Student: The target is a bacterial DUF1540 domain-containing protein: MNDMPPVIRCDATTCFFNRNNNCHAPAINVGGPHPECDTFTTESRHIGRREGSMVGACHVRDCRWNKDLLCSAQGIHVSPHSNHADCTTFEKV

The starting nanobody, numbered sequentially along its chain, is: QVQLQESGGGLVQAGGSLRLSCAVSGITFSLYNMYWYRQAPGKQRELVAIIFSYGFTLYADSAKGRFTISRDNTKNTVYLQMDNLKPEDTAVYYCNANRRGNKYWGQGTQVTVSS

Modelled complex:
């Protein structure tokens, strides 16, 4: 049984939940087919809980770390890509 | 096509309660984070509350302790229970569905709180 891994770093600094390159949403989902952060959104203000974020579900089934829609990596990194944010820990199998 | 339809707004006296609903169609609702925003005349739209697809919630300071966001994935509906309403809560309330920064908005429902 894997615990939800942390979001170690998020460089998408325009995101509503980003503070100082950390995600402060309670948890994120990663969707497919590309490893996009489903929780990414832009706002002029920031909100979040005190603690860092965790990865909830991951729908990128062809990721090495995906085990039954859960991430088995020790943690993930998220970076901006075009007009969205991607999990850069993704490795295609 | 995606549709979000708010309901439950109206006129209420200060100290009263209202329950807003937002029925959603055209998306896989369980995958979306759901937001309530409000906009009073002459003011910028402001966040009220978020309920995440996992059921976690976040509240703006103005809503904490008085408002409760919830969702029912079997009915594709998000709710905002608003208690101890104040005249400063008067606004048009909008629901919003968000996934990957793709945002869908409802038309809004008016809440008016008389003193």
């Amino acid at each position: 049984m894997n615990d939800m891994p942390p979001v170690i770093r998020c460089d998408a600094t325009t995101c509503f939940f980003n503070r100082n390159n950390n995600c402060h949403a309670p948890a994120i989902n990663v969707g497919g087919p590309h490893p996009e952060c489903d929780t990414f959104t832009t706002e002029s203000r920031h909100i979040g809980r005190r603690e860092g974020s965790m990865v909830g579900a991951c729908h990128v089934r062809d990721c090495r770390w995906n085990k039954d829609l859960l991430c088995s990596a020790q943690g993930i990194h998220v970076s901006p890509h075009s007009n969205h944010a991607d999990c850069t820990t993704f490795e295609k199998v | 096509q995606v549709q979000l339809q708010e309901s439950g707004g109206g006129l209420v006296q200060a100290g009263g309660s209202l329950r807003l609903s937002c029925a959603v169609s055209g998306i896989t609702f369980s995958l979306y984070n759901m937001y309530w925003y409000r906009q009073a005349p002459g003011k910028q739209r402001e966040l009220v509350a978020i309920i995440f697809s996992y059921g976690f919630t976040l509240y703006a300071d103005s809503a904490k302790g008085r408002f409760t966001i919830s969702r029912d994935n079997t009915k594709n509906t998000v709710y905002l229970q608003m208690d101890n309403l104040k005249p400063e809560d008067t606004a048009v309330y909008y629901c919003n569905a968000n996934r990957r920064g793709n945002k869908y908005w409802g038309q809004g429902t008016q809440v008016t709180v008389s003193s």

Tutor: All structures and binding effects here are computed and would need confirming by experiment.

Student: What does F52N/Y54H/R100K do to the nanobody?

Tutor: In CDR2, F52 rests on target F17, A25, P26 and T39, and Y54 on target A27, N29 and G56. In CDR3, R100 touches target G31, G32 and E36 and salt-bridges D38. Predicted binding is far weaker, with no reliable pose. Putting polar asparagine on a largely hydrophobic patch may be costly.

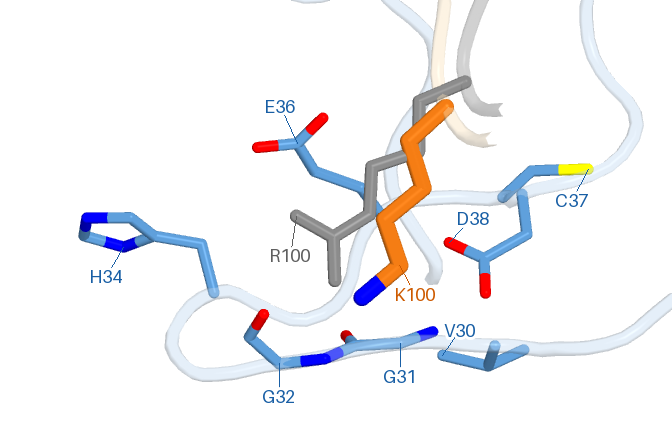
R100K near target G32, E36 and D38, overlaid on the starting pose, with the old side chain gray, the new orange and target residues blue. In every panel, a dashed line is a polar contact in that particular model; the text goes by what most predictions agree on, which may be fewer bonds.

Student: And F52D/K103H?

Tutor: Besides F52, this replaces CDR3's K103, which bonds to the target's T42 backbone and pairs with its E43. The variant is a much poorer predicted binder and has no dependable pose. Burying a charge and losing a salt bridge could both contribute.

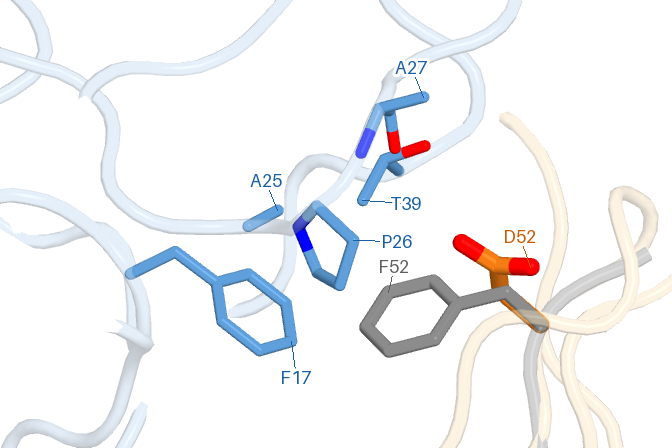
F52D overlaid beside target F17, P26 and T39.

Student: What about S53Q/R100H?

Tutor: S53 in CDR2 hydrogen-bonds to target N29, and R100 pairs with target D38. Predicted binding is weaker. Q53 keeps its bond and adds packing, while H100 hydrogen-bonds to target D38 and H84. The lost salt bridge is a plausible cause, since histidine is mostly neutral.

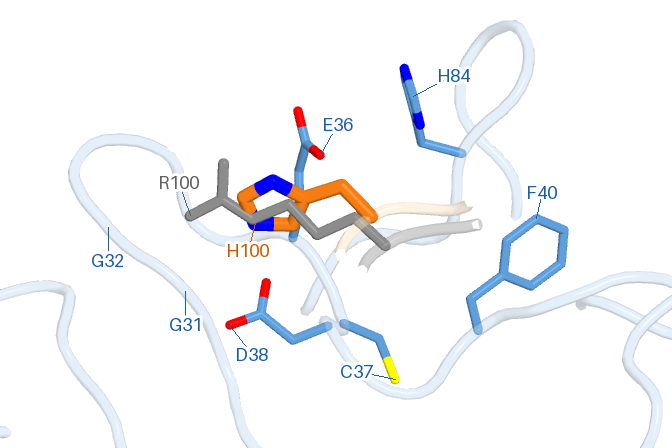
R100H with target E36, D38 and H84.

Student: How does Y54F/N98D/R99H fare?

Tutor: Y54 lies on target A27, N29 and G56. In CDR3, N98 hydrogen-bonds to target T41, and R99 salt-bridges target D38. This variant is predicted to bind better and becomes the template. F54 also reaches target A57, D98 keeps its bond and packs against T41, and H99 touches D38 without a salt bridge. The extra packing may help, but no single substitution can be credited.

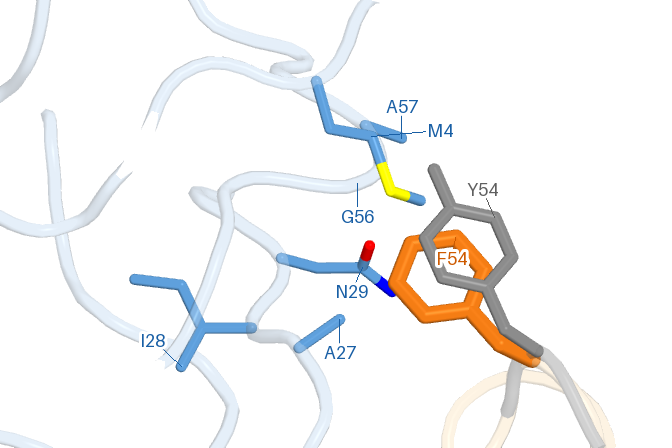
Y54F with target A27, N29, G56 and A57.

Student: What happens with N33T/I50V/F54H?

Tutor: N33 in CDR1 grazes target T39, I50 in CDR2 leans on target F17, and F54 covers the patch around target A27. The variant is far inferior by the score, with no convincing pose. Shorter valine and more polar histidine might loosen the packing.

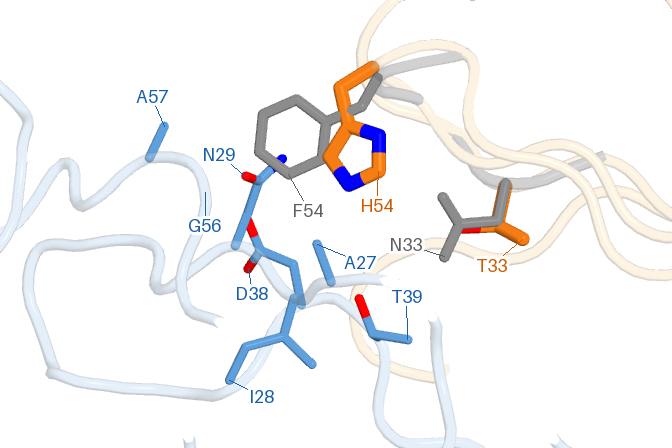
F54H and N33T overlaid near target A27, N29 and T39.

Student: And S53Y/F54Y/R100E?

Tutor: S53 and F54 both meet target N29, while R100 now salt-bridges both target E36 and D38. Predicted binding is much weaker, and the pose is uncertain. The starting design already had Y54, so repulsion between glutamate and that acidic pair, or crowding by Y53, seems likelier.

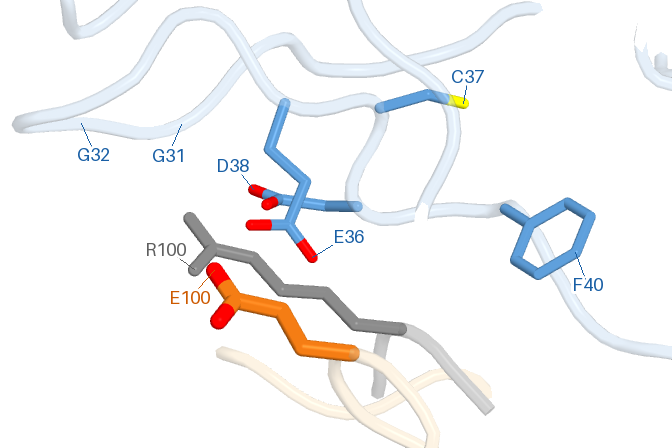
R100E overlaid beside target E36 and D38.

Student: What does Y35E/F52Y do?

Tutor: Y35 in CDR1 packs against target F16, and F52 against neighboring F17. The variant is predicted to bind far worse, without a trustworthy pose. A carboxylate and an added hydroxyl may both suit this nonpolar surface poorly.

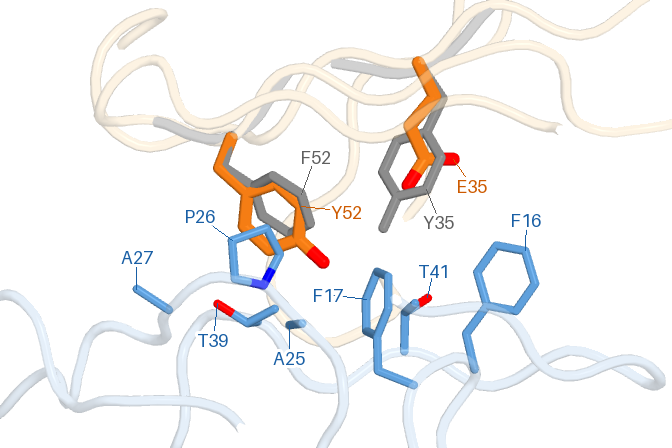
F52Y and Y35E overlaid near target F16, F17 and P26.

Student: How about Y35L/H99L?

Tutor: Y35 touches target F16, and H99 touches target D38. This is a far poorer predicted binder, with no settled pose. Leucine may fail to fill the tyrosine's space, or be an unsuitable neighbor for aspartate.

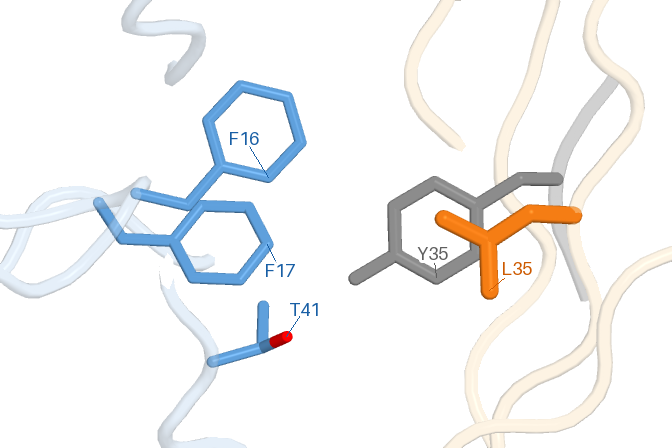
Y35L with target F16, F17 and T41.

Student: And F52Y/F54L?

Tutor: These rings cover the target patches around P26 and A27, respectively. Predicted binding is far weaker, and no clear pose emerges. F52Y has now appeared in two heavy losses, suggesting that even a hydroxyl is unwelcome, though it is never tested alone.

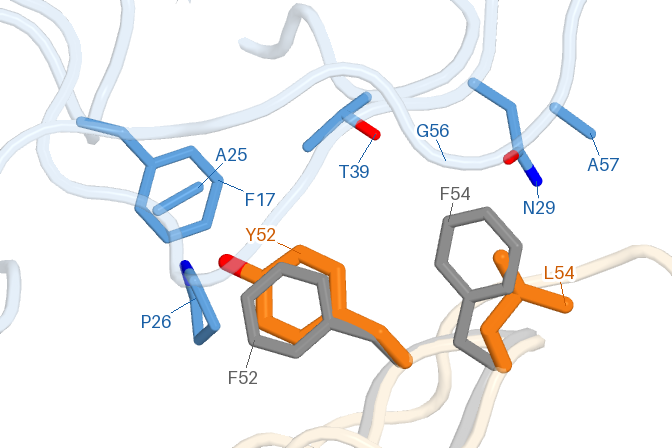
F52Y and F54L overlaid near target F17, P26 and N29.

Student: What about F54N/K103Y?

Tutor: F54 packs around target A27, and K103 holds target T42 and E43. By the score, the variant is far inferior, and its placement is unreliable. Tyrosine cannot form lysine's salt bridge, but N54 could also be responsible.

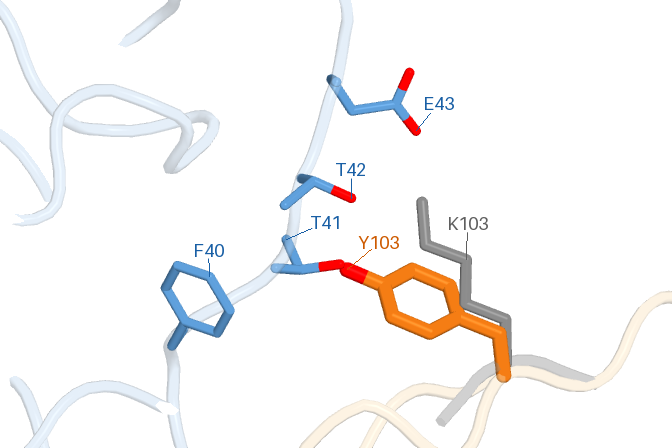
K103Y overlaid beside target T42 and E43.

Student: What comes of S53L/F54Y?

Tutor: S53 bonds to target N29, and F54 touches target A27, N29, G56 and A57. Predicted binding is about the same, so the template stays. L53 packs against N29, Y54 touches target M4 and G56 and bonds to the A57 backbone, and binder K103 gains a bond to target T41. The new contacts apparently offset those lost.

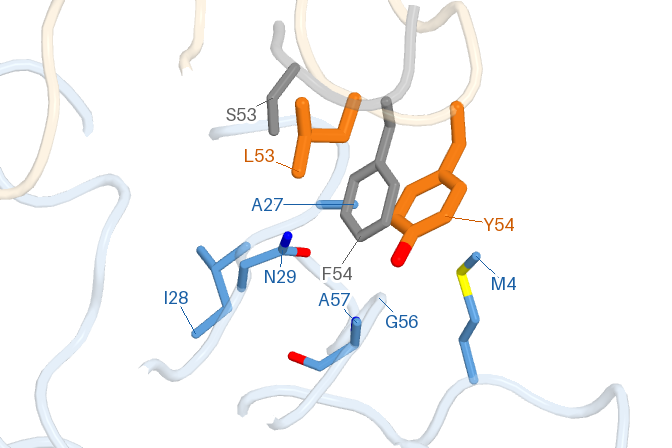
F54Y and S53L with target M4, N29 and A57.

Student: And F54S/Y59I?

Tutor: F54 makes broad contact around target A27, whereas Y59 in CDR2 only brushes target I47. Predicted binding is essentially unchanged, and the template is kept. S54 hardly reaches A27, and I59 has no lasting contact. Position 54 evidently needs no ring, so lost packing there is a doubtful explanation for earlier losses.

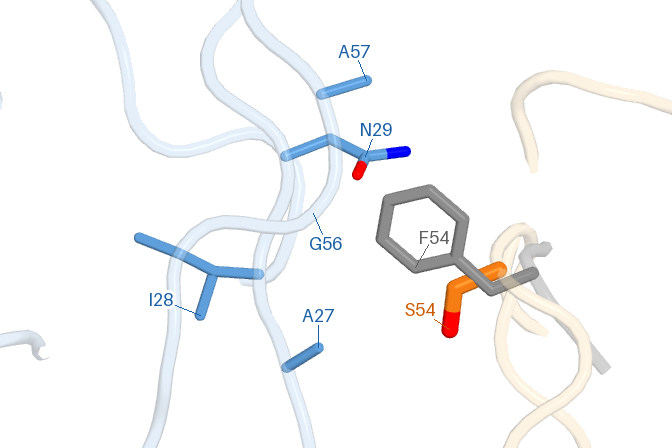
F54S with target A27 and N29.

Student: How does F54Q/R100K do?

Tutor: F54 packs around target A27 and N29, while R100 bonds to the target's G32 backbone and pairs with E36 and D38. The variant is superior by the score and becomes the template. Q54 touches A27 and hydrogen-bonds to target N29 and the I28 backbone. K100 retains the D38 salt bridge, though not the one to E36 or the G32 bond. Glutamine's new bonds may outweigh those losses. R100K alone now seems unlikely to explain the first variant's result.

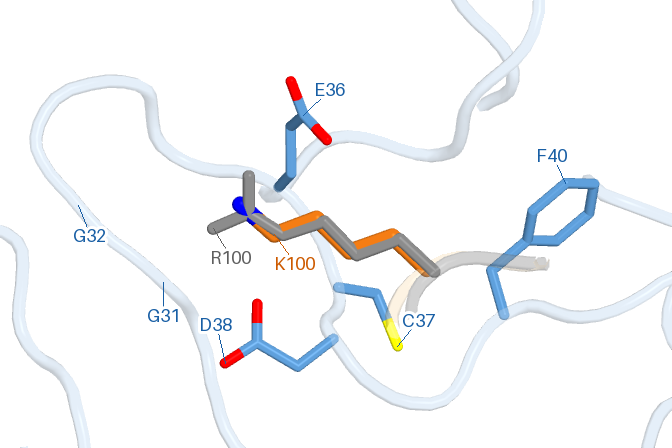
R100K with target G32, E36 and D38.

Student: What about Y35F/F56E/L58S?

Tutor: Y35 meets target F16. In CDR2, F56 lies on target P26 and A27, and L58 on target F17, P26, G48 and R49. Predicted binding is much weaker, with no credible pose. Making two hydrophobic side chains polar probably strips away packing, although Y35F may contribute.

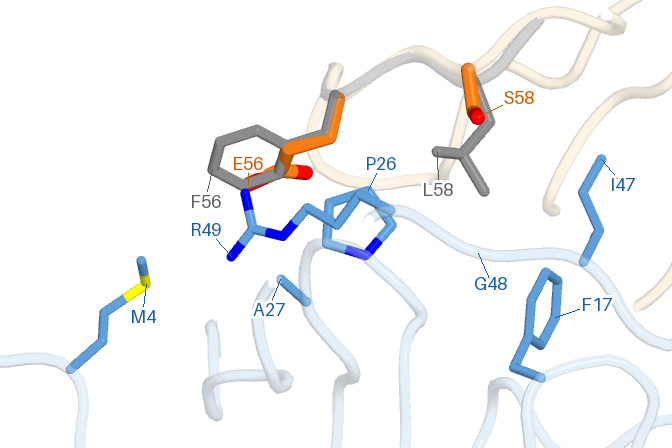
L58S and F56E overlaid near target F17, P26 and A27.

Student: And F52M/K100Y?

Tutor: F52 sits against target F17 and P26, and K100 pairs with target D38. The variant is predicted to bind much worse and lacks a reliable pose. Methionine is hydrophobic but may not replace a flat ring, and tyrosine removes the positive charge.

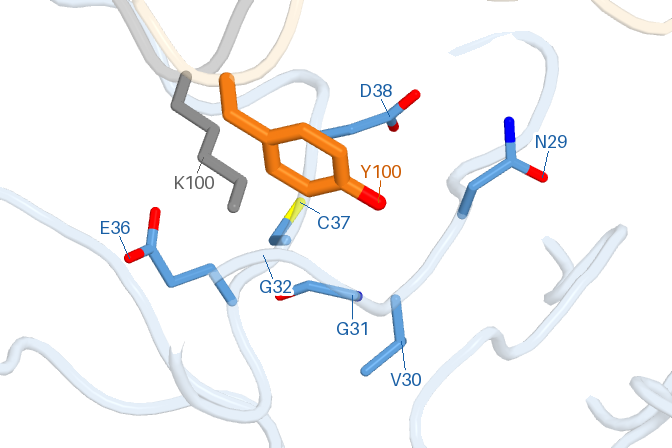
K100Y with target E36 and D38.

Student: What does Y35V/Q54E/D98H do?

Tutor: Y35 touches target F16, Q54 bonds to target I28 and N29, and D98 bonds to target T41. It is a far poorer predicted binder, with an unresolved pose. Valine is much smaller than tyrosine, glutamate cannot donate glutamine's hydrogen bonds, and histidine may fit poorly beside T41. Any of these could matter.

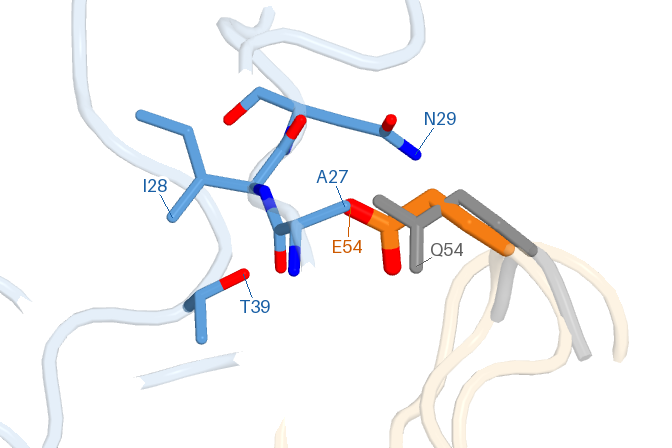
Q54E overlaid beside target A27, I28 and N29.

Student: How about S53E/L58F?

Tutor: S53 bonds to target N29, and L58 touches target F17, P26, G48 and R49. Predicted binding is stronger, making this the template. E53 keeps the N29 bond and adds packing, while F58 shifts onto target I47 and R49. These contacts may help, but they don't fully explain the gain, since E53 sits near the like-charged target D38 and binder Y35 loses contact with target F16.

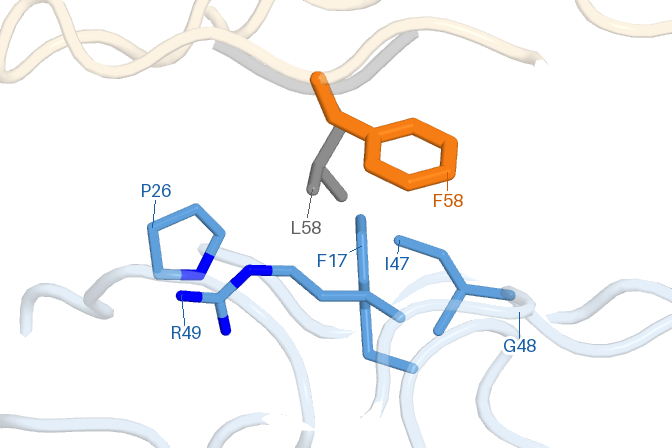
L58F with target P26, I47 and R49.

Student: Which design is best overall?

Tutor: That latest template, which carries S53E/Y54Q/L58F/N98D/R99H/R100K. It is predicted to bind far better than the start, with a confidently modelled interface: QVQLQESGGGLVQAGGSLRLSCAVSGITFSLYNMYWYRQAPGKQRELVAIIFEQGFTFYADSAKGRFTISRDNTKNTVYLQMDNLKPEDTAVYYCNADHKGNKYWGQGTQVTVSS

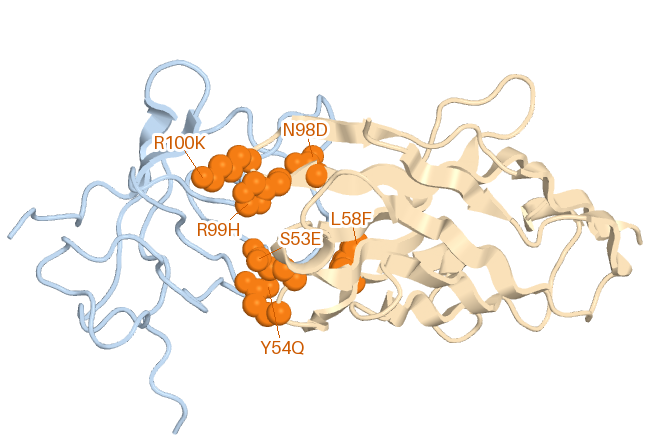
The final complex, with the target pale blue, the binder pale orange and side chains that differ from the start as orange spheres.

Student: What does this target want from a binder?

Tutor: The predictions favor hydrophobic cover for target F16, F17, P26 and A27, supplied by binder L47, I50, F52 and F56, with F58 against target I47 and R49. Binder positions 53 and 54 are more tolerant, and the best design uses E53 and Q54 to hydrogen-bond to target N29.

In CDR3, they favor lysine or arginine at 100 facing target E36 and D38, a hydrogen-bonding residue at 98 for target T41, and lysine at 103 near target T42. Binder residues 100 and 101 also form backbone bonds with target D38 and F40. Position 99 needs no salt bridge.

They argue against replacing binder F52, Y35 or K103, making 56 and 58 polar, or removing the positive charge at 100. Every variant changes several residues, so each preference remains an inference.